The binder covers a patch of the bacterial CRISPR-associated endoribonuclease Cas2 where a helical face, rich in charged side chains, meets a strand and loops bearing methionine, valine and tyrosine. It is a nanobody, and all three of its complementarity-determining regions (CDRs) reach this surface. The structures and binding effects described here are estimates from computation, and only experiments could confirm them.

Target sequence: MRDLILNKYELMWMMVLFDLPVIEKKERKDATEFRKFLLDNGFSMVQYSIYTKLFSGKDACEKYYKMIHDNLPTKGKVDIITITDRQYGNIISYNAGEKRQKKQPEQFLLF

Starting nanobody: QVQLVESGGGPVEAGGSLRLSCAASGRDLNAYILAWFRQAPGKEREFLSVLRWFDGSTSIADSVKGRFTMSRDPAKITVYLQMNGLKPEDTAVYYCAAQLAEPNPPVSESEYYDDWGQGTQVTVSS

Co-folded model of the target and the binder:
Amino acid sequence: MRDLILNKYELMWMMVLFDLPVIEKKERKDATEFRKFLLDNGFSMVQYSIYTKLFSGKDACEKYYKMIHDNLPTKGKVDIITITDRQYGNIISYNAGEKRQKKQPEQFLLF
Amino acid sequence: QVQLVESGGGPVEAGGSLRLSCAASGRDLNAYILAWFRQAPGKEREFLSVLRWFDGSTSIADSVKGRFTMSRDPAKITVYLQMNGLKPEDTAVYYCAAQLAEPNPPVSESEYYDDWGQGTQVTVSS
Repeated sequence: MRDLILNKYELMWMMVLFDLPVIEKKERKDATEFRKFLLDNGFSMVQYSIYTKLFSGKDACEKYYKMIHDNLPTKGKVDIITITDRQYGNIISYNAGEKRQKKQPEQFLLF
Repeated sequence: QVQLVESGGGPVEAGGSLRLSCAASGRDLNAYILAWFRQAPGKEREFLSVLRWFDGSTSIADSVKGRFTMSRDPAKITVYLQMNGLKPEDTAVYYCAAQLAEPNPPVSESEYYDDWGQGTQVTVSS
């Protein structure tokens, strides 16, 4: 029972991945507006087309799925994946061939 | 919206140096690129340099390469334009601007920068 309650509030990362056209001026403007929308709602850019936000639990993510759907650009692809903080910390990342660790709230603070 | 405030302009003799500063606030800059432009009287705005806040990488326009460099201070949330070997033709109002980062951004086209400072005057005397 205690473990089920703790799992209910497990930290979750929502990752918004997108590929938006920017050939036409309107397309570029729409893409910029979507990026601003994500930033205005607490997402951070981790790569050019990957924006992430930390949530206090799975239930907190659900409101954001609808909000993003209602603000989608008219063209392009948008994927949303939600993973646990443990899974986020297990992401293998490289910078110019060197391995790096993803920033996490508690691990980052301990350094 | 990013607020941008330039400083460091003023009169300088030909051959001299100036360092311009642009203090930024209002948003986390990690998702932004910042650029320097200048505008001489009767001319269009000219792109000079750009810096990607995410990793600090820079690019400099060919017209000023070797004389101007762009840098940042993350602690002060400030970008700089170091100008050396100044010439009378460098006389202009210098502007700091910001746009959102994206793959292959249109760095040299002023119309794609949403946020602008008020500018700082640089006057180079012969």

Residues are numbered sequentially along each chain, without an antibody numbering scheme. Each mutant is made from, and compared with, the best design so far, called the parent.

## Mutant 1: R27Q

R27Q, in CDR1, is predicted to bind more weakly than the parent. The binder's Arg27 forms a salt bridge with Asp40 on the target's helical face. Glutamine remains polar but has no charge, so losing this pairing is a likely cause, although the mutant cannot be placed reliably on the target.

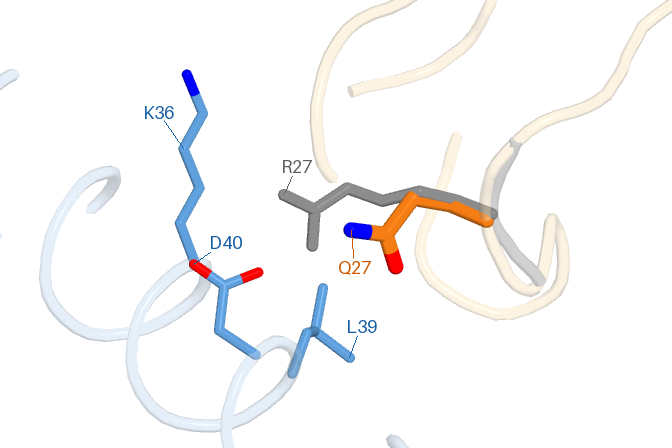
R27Q is overlaid on the parent's pose, with the old side chain in gray, the new one in orange, and target Lys36, Leu39 and Asp40 in blue. Here and below, any dashes link polar atoms that lie close in one sampled model; the text goes by what most predictions agree on, which may be fewer bonds.

## Mutant 2: Y112S

The calculation disfavors Y112S, in CDR3. The binder's Tyr112 lies against target Arg28, and an aromatic ring offers a broad surface for an arginine to rest on. Serine keeps a hydroxyl but probably cannot reach as far; the mutant's binding geometry is uncertain.

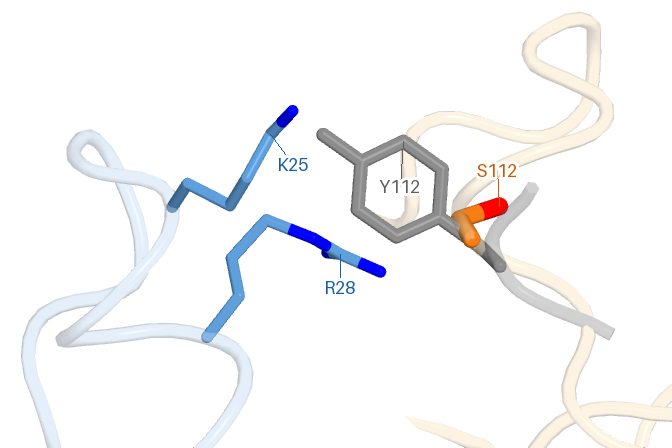
Y112S is shown beside target Lys25 and Arg28.

## Mutant 3: L100R

L100R, in CDR3, ranks far lower than the parent. The binder's Leu100 rests against target Arg35 and Lys36, whose side chains have hydrocarbon stems and positive tips. No dependable pose emerges for the mutant, but a long, positive arginine here plausibly brings both crowding and repulsion.

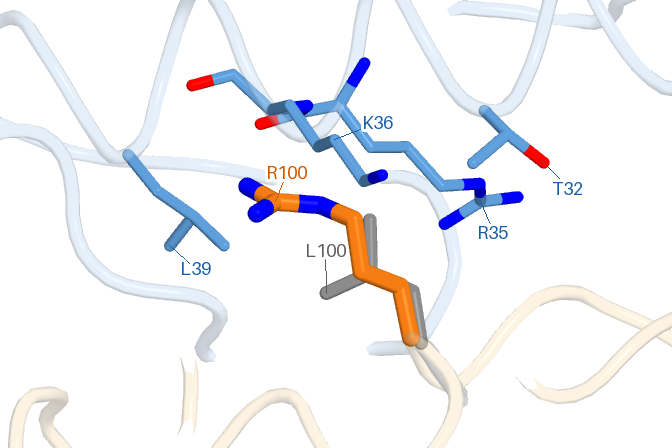
L100R is overlaid on the parent's pose, near target Thr32, Arg35, Lys36 and Leu39.

## Mutant 4: E102A

E102A, in CDR3, ranks about level with the parent and is not kept. The binder's Glu102 forms a salt bridge with target Arg28, whereas alanine only grazes target Arg35 and Tyr48. The bridge therefore seems dispensable, at least in this parent and with alanine as the substitute.

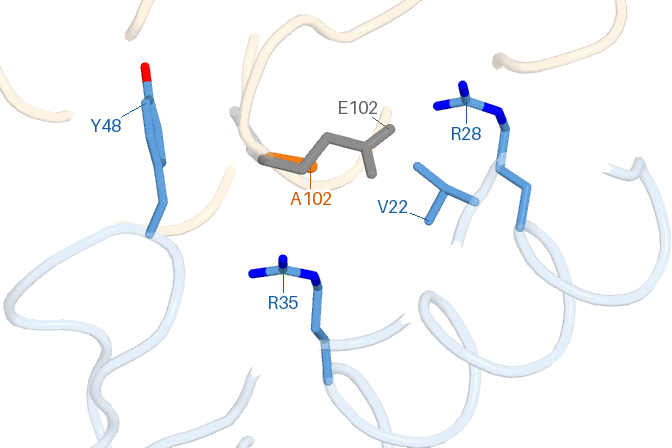
E102A appears among target Val22, Arg28, Arg35 and Tyr48.

## Mutant 5: L100Y

L100Y underperforms in silico. Leucine's contacts with target Arg35 and Lys36 give way to an arrangement too uncertain to interpret. Tyrosine is uncharged, so repulsion cannot explain both this result and that of arginine. Excess size is a more plausible common factor.

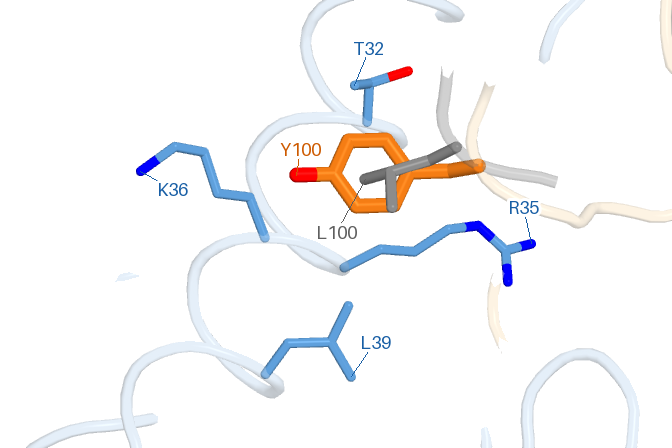
L100Y is drawn with target Thr32, Arg35, Lys36 and Leu39.

## Mutant 6: A31Y

A31Y, in CDR1, is predicted to destabilize the complex severely. The methyl group of the binder's Ala31 nestles against target Leu39 and Met45, both hydrophobic. A tyrosine ring probably needs more room than they leave, though the mutant yields no trustworthy structure in which to check this.

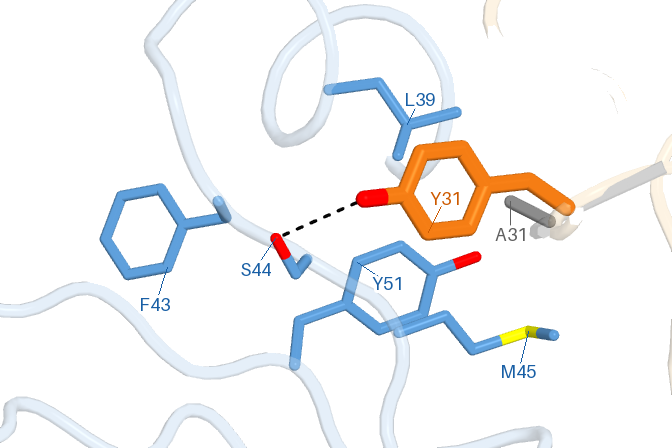
A31Y is shown with nearby target residues, including Leu39, Met45 and Tyr51.

## Mutant 7: Y112T

With Y112T, the design ranks lower. Where the parent sets a ring against target Arg28, the mutant's contacts remain unresolved. Threonine and serine both preserve a hydroxyl and both fall short, which suggests that tyrosine's ring and reach are what count.

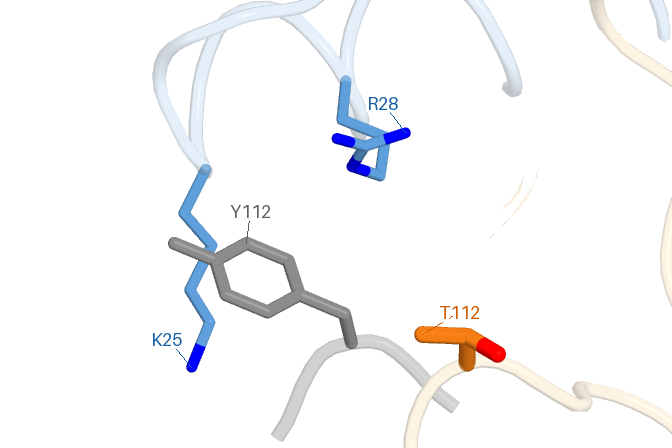
Y112T appears next to target Lys25 and Arg28.

## Mutant 8: Q99H

Q99H, in CDR3, is favored by the calculation and becomes the parent. The binder's Gln99 has no consistent partner, while histidine settles against target Thr32. Its compact ring may fit the helical surface better than a flexible amide does. The gain comes despite the loss of binder Phe54's contact with target Val46 and of the backbone hydrogen bond from binder Ala101 to target Arg35.

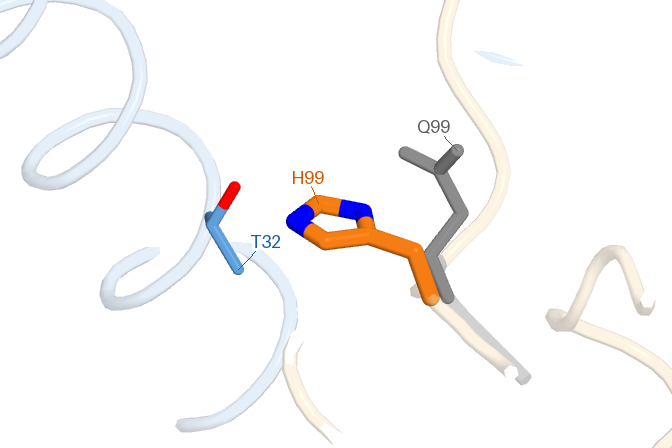
Q99H is drawn beside target Thr32.

## Mutant 9: R52L

R52L, in CDR2, leaves predicted binding essentially unchanged, and the parent stays. The binder's Arg52 both hydrogen-bonds to target Tyr48 and lies against it; leucine keeps only the packing. Meanwhile, binder Phe54 regains target Val46, and the Ala101 backbone again bonds to target Arg35. These contacts may offset the missing hydrogen bond, or that bond may contribute little.

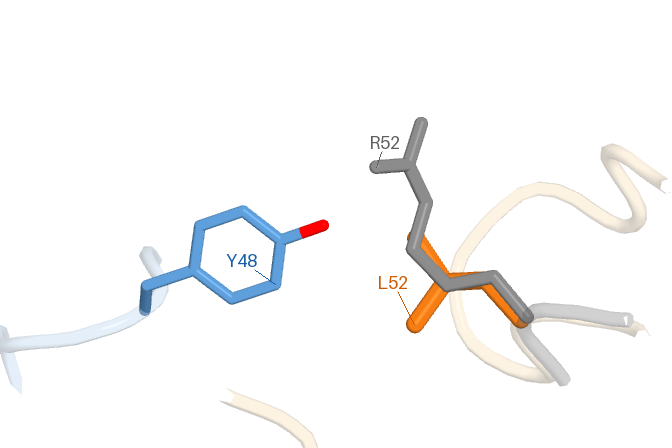
R52L is shown with target Tyr48.

## Mutant 10: E102S

E102S is strongly disfavored by the calculation. In this parent, Glu102 both leans on target Arg28 and pairs with its charge, while serine merely brushes target Arg35, Tyr48 and Leu110. The binder shifts, and its Tyr112 also leaves Arg28. New hydrogen bonds to target Thr32 and Arg35, and a contact between binder Val50 and target Phe111, apparently do not compensate. Since alanine is tolerated in the earlier parent, the wider rearrangement may matter more than the charge alone.

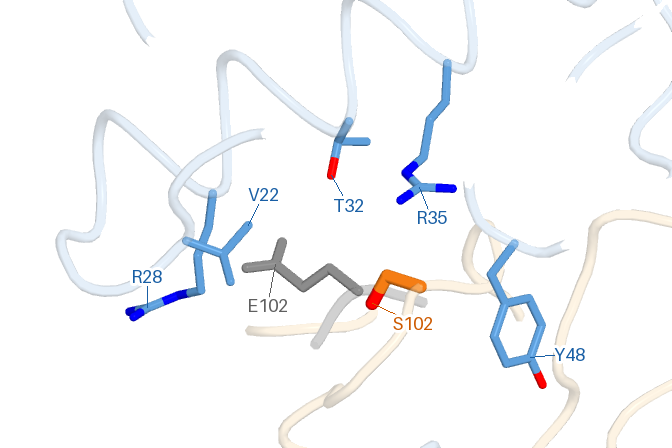
E102S appears among target Val22, Arg28, Thr32, Arg35 and Tyr48.

## Mutant 11: E102F

The E102F mutant is predicted to bind more weakly. Phenylalanine trades the salt bridge for packing against the target's Val22, Arg28, Ala31, Thr32 and Arg35. The binder moves, gaining hydrogen bonds to target Thr32 and Arg35, but its Pro106 and Tyr112 both lose target Arg28. The ring seems to win its contacts at its neighbors' expense.

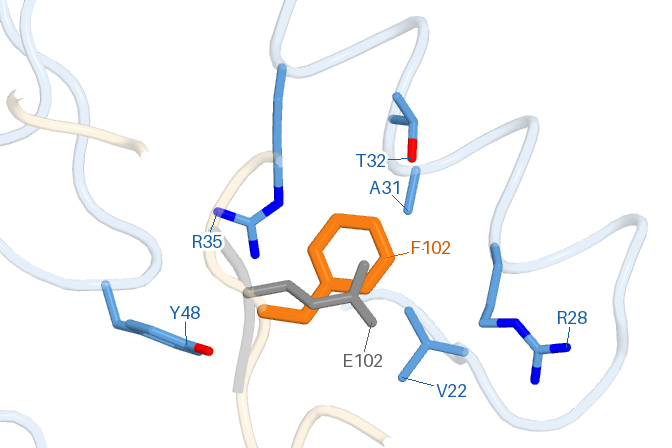
E102F is drawn with target residues including Val22, Arg28, Thr32 and Arg35.

## Mutant 12: F54L

F54L, in CDR2, ranks below the parent. The binder's Phe54 spans target Met45 and Tyr48, whereas leucine scarcely reaches Met45. The pose changes, bringing binder Glu102 to target Thr32 and Arg35 and adding a backbone hydrogen bond from binder Asn104 to target Arg28. Hydrophobicity alone appears insufficient here, perhaps because a flat ring better suits methionine and tyrosine.

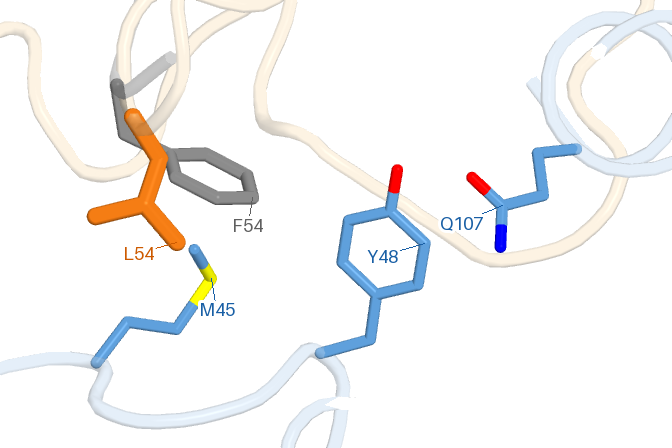
F54L is shown near target Met45, Tyr48 and Gln107.

## Mutant 13: A101D

A101D, in CDR3, is predicted to destabilize the complex. Aspartate, like alanine, sits against target Tyr48, but the binder repositions. Its Leu100 loses target Leu39 and gains Thr32, and further contacts form with target Thr32 and Val46. One possible cost is stripping water from a carboxylate in a spot that suits a methyl group.

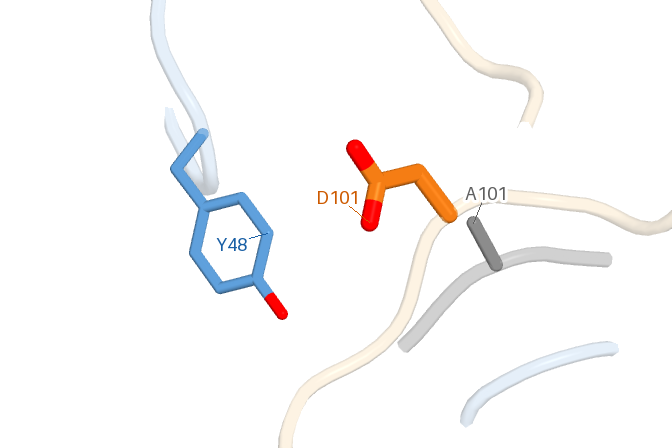
A101D appears beside target Tyr48.

## Mutant 14: E102G

E102G underperforms in silico by a wide margin. Glycine removes the side chain that engages target Arg28, and the mutant has no well-defined placement. Alanine also lacks the salt bridge, so added flexibility in CDR3 may contribute, although the two replacements are made in different parents.

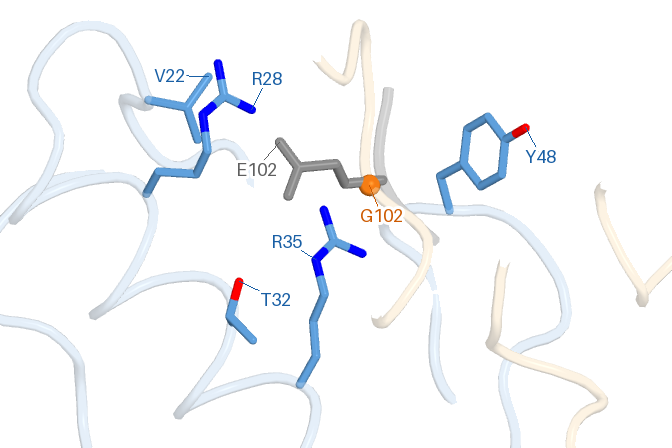
E102G is overlaid on the parent's pose, with target residues including Arg28, Arg35 and Tyr48.

## Mutant 15: N30Q

N30Q, in CDR1, outperforms the parent in silico and is carried forward. The binder's Asn30 hydrogen-bonds to the backbone of target Met45 in the starting design, but only skims that residue in this parent, as does the longer glutamine. Elsewhere, binder Asp28 meets target Leu39, and binder Phe54 recovers target Val46. The benefit may be indirect, since the contacts at position 30 do not explain it.

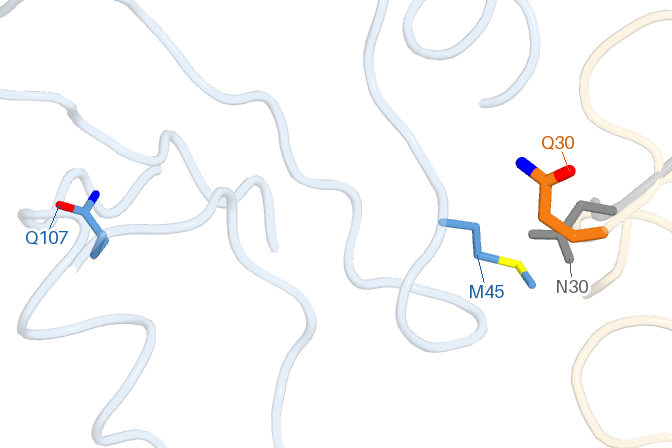
N30Q is drawn with target Met45 and Gln107.

## Mutant 16: L100V

L100V is predicted to bind more tightly and becomes the parent. Leucine contacts target Arg35, Lys36 and Leu39, while valine keeps only Arg35. The contacts just gained by binder Asp28 and Phe54 disappear too, so contact gains cannot explain the result. Taken with arginine and tyrosine, valine suggests that a compact side chain fits best against this helix, and its branching near the backbone may also steady the loop.

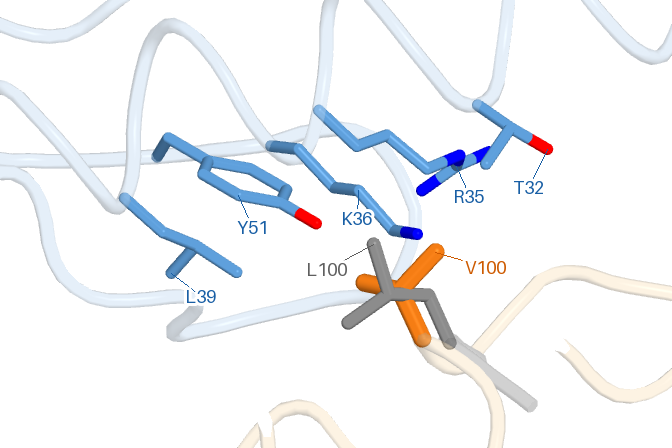
L100V is shown with target Thr32, Arg35, Lys36, Leu39 and Tyr51.

## Mutant 17: F54L

Repeated in the parent carrying Gln30 and Val100, F54L is again disfavored by the calculation. Leucine holds on to target Met45 but loses Tyr48, and binder Tyr112 parts from target Arg28. Binder Glu102 and Asn104 gain the same contacts as in the earlier F54L mutant. Agreement across two parents strengthens the inference that the ring's reach to Tyr48 matters.

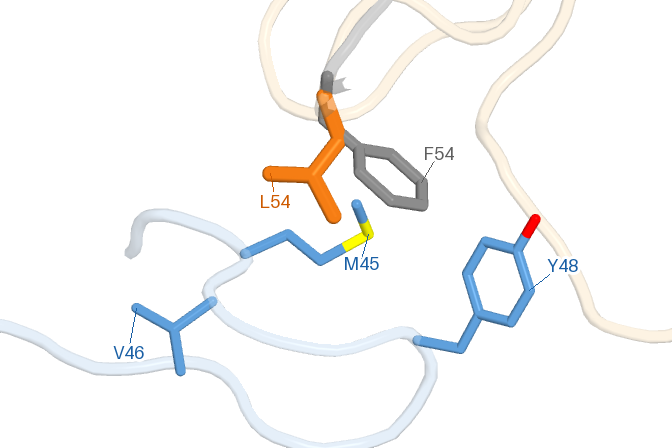
F54L appears with target Met45, Val46 and Tyr48.

## Mutant 18: N104H

N104H, in CDR3, makes no appreciable difference to the ranking and is not retained. The binder's Asn104 has only glancing contact with target Arg28; histidine keeps this and adds an equally light touch on target Phe111. Neither side chain seems to contribute much.

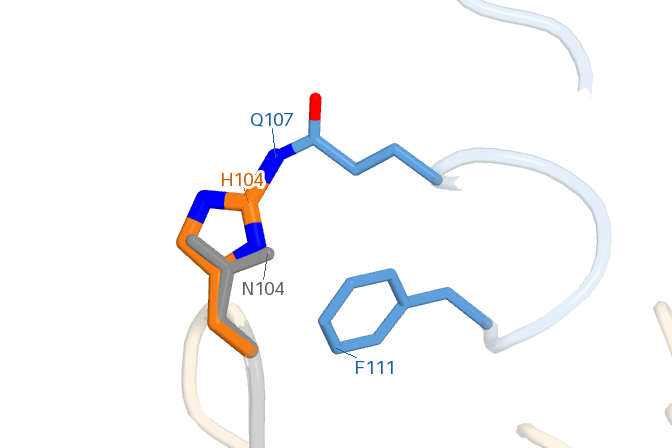
N104H is shown near target Gln107 and Phe111, with the parent overlaid on the mutant's pose.

## Mutant 19: E111D

E111D, in CDR3, is roughly neutral in the calculation, so the parent stands. The binder's Glu111 pairs with target Lys25 in the starting design, but has no persistent partner in this parent, and neither does the shorter aspartate. Binder Val100 picks up target Thr32 without evident benefit.

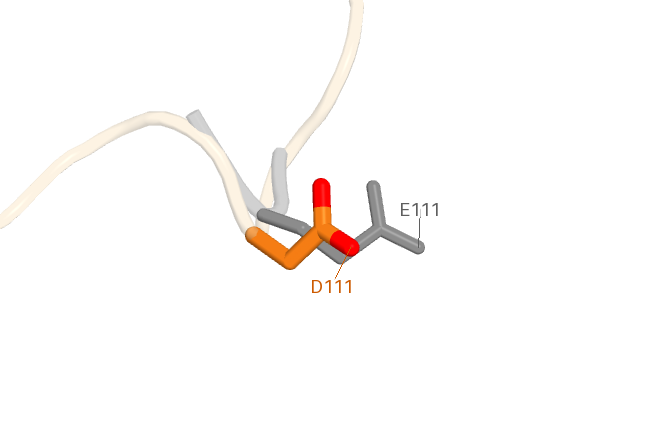
E111D is shown with no target residue close enough to draw.

## What the predictions favor

The best design combines Q99H, N30Q and L100V. It ranks far higher than the starting nanobody, and its interface is predicted with moderate confidence.

Final nanobody: QVQLVESGGGPVEAGGSLRLSCAASGRDLQAYILAWFRQAPGKEREFLSVLRWFDGSTSIADSVKGRFTMSRDPAKITVYLQMNGLKPEDTAVYYCAAHVAEPNPPVSESEYYDDWGQGTQVTVSS

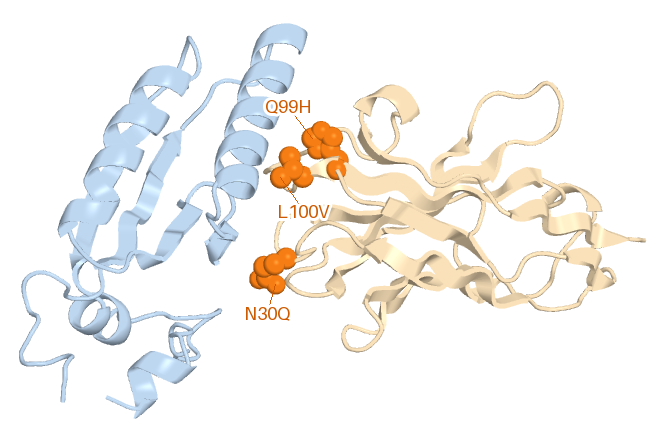
The final complex shows the target in pale blue and the binder in pale orange, with the side chains changed by N30Q, Q99H and L100V as orange spheres.

At the center of this site, the predictions favor small nonpolar side chains on the binder: Ala31 against target Leu39 and Met45, Val100 against target Arg35, and Ala101 against target Met45 and Tyr48, with its backbone bonded to Arg35. Around them, they favor rings, with the binder's His99 on target Thr32, Phe54 across target Met45 and Tyr48, and Tyr112 on target Arg28. Glutamine is preferred to asparagine at binder position 30, for unclear reasons.

Complementary charges complete the modelled interface. The binder's Arg27 pairs with target Asp40, and its Asp114, which no mutant tests, with target Lys36. Glutamate is the safest choice at binder position 102, facing target Arg28, although alanine is tolerated in the starting design. Binder positions 52, 104 and 111 each accept the one replacement tried.

The predictions argue against bulk at binder positions 31 and 100, a carboxylate at 101, and serine, glycine or phenylalanine at 102, as well as against removing the charge at 27 or the rings at 54 and 112. Overall, they favor a compact center flanked by aromatic rings and matched charges, even over designs that touch more of the target.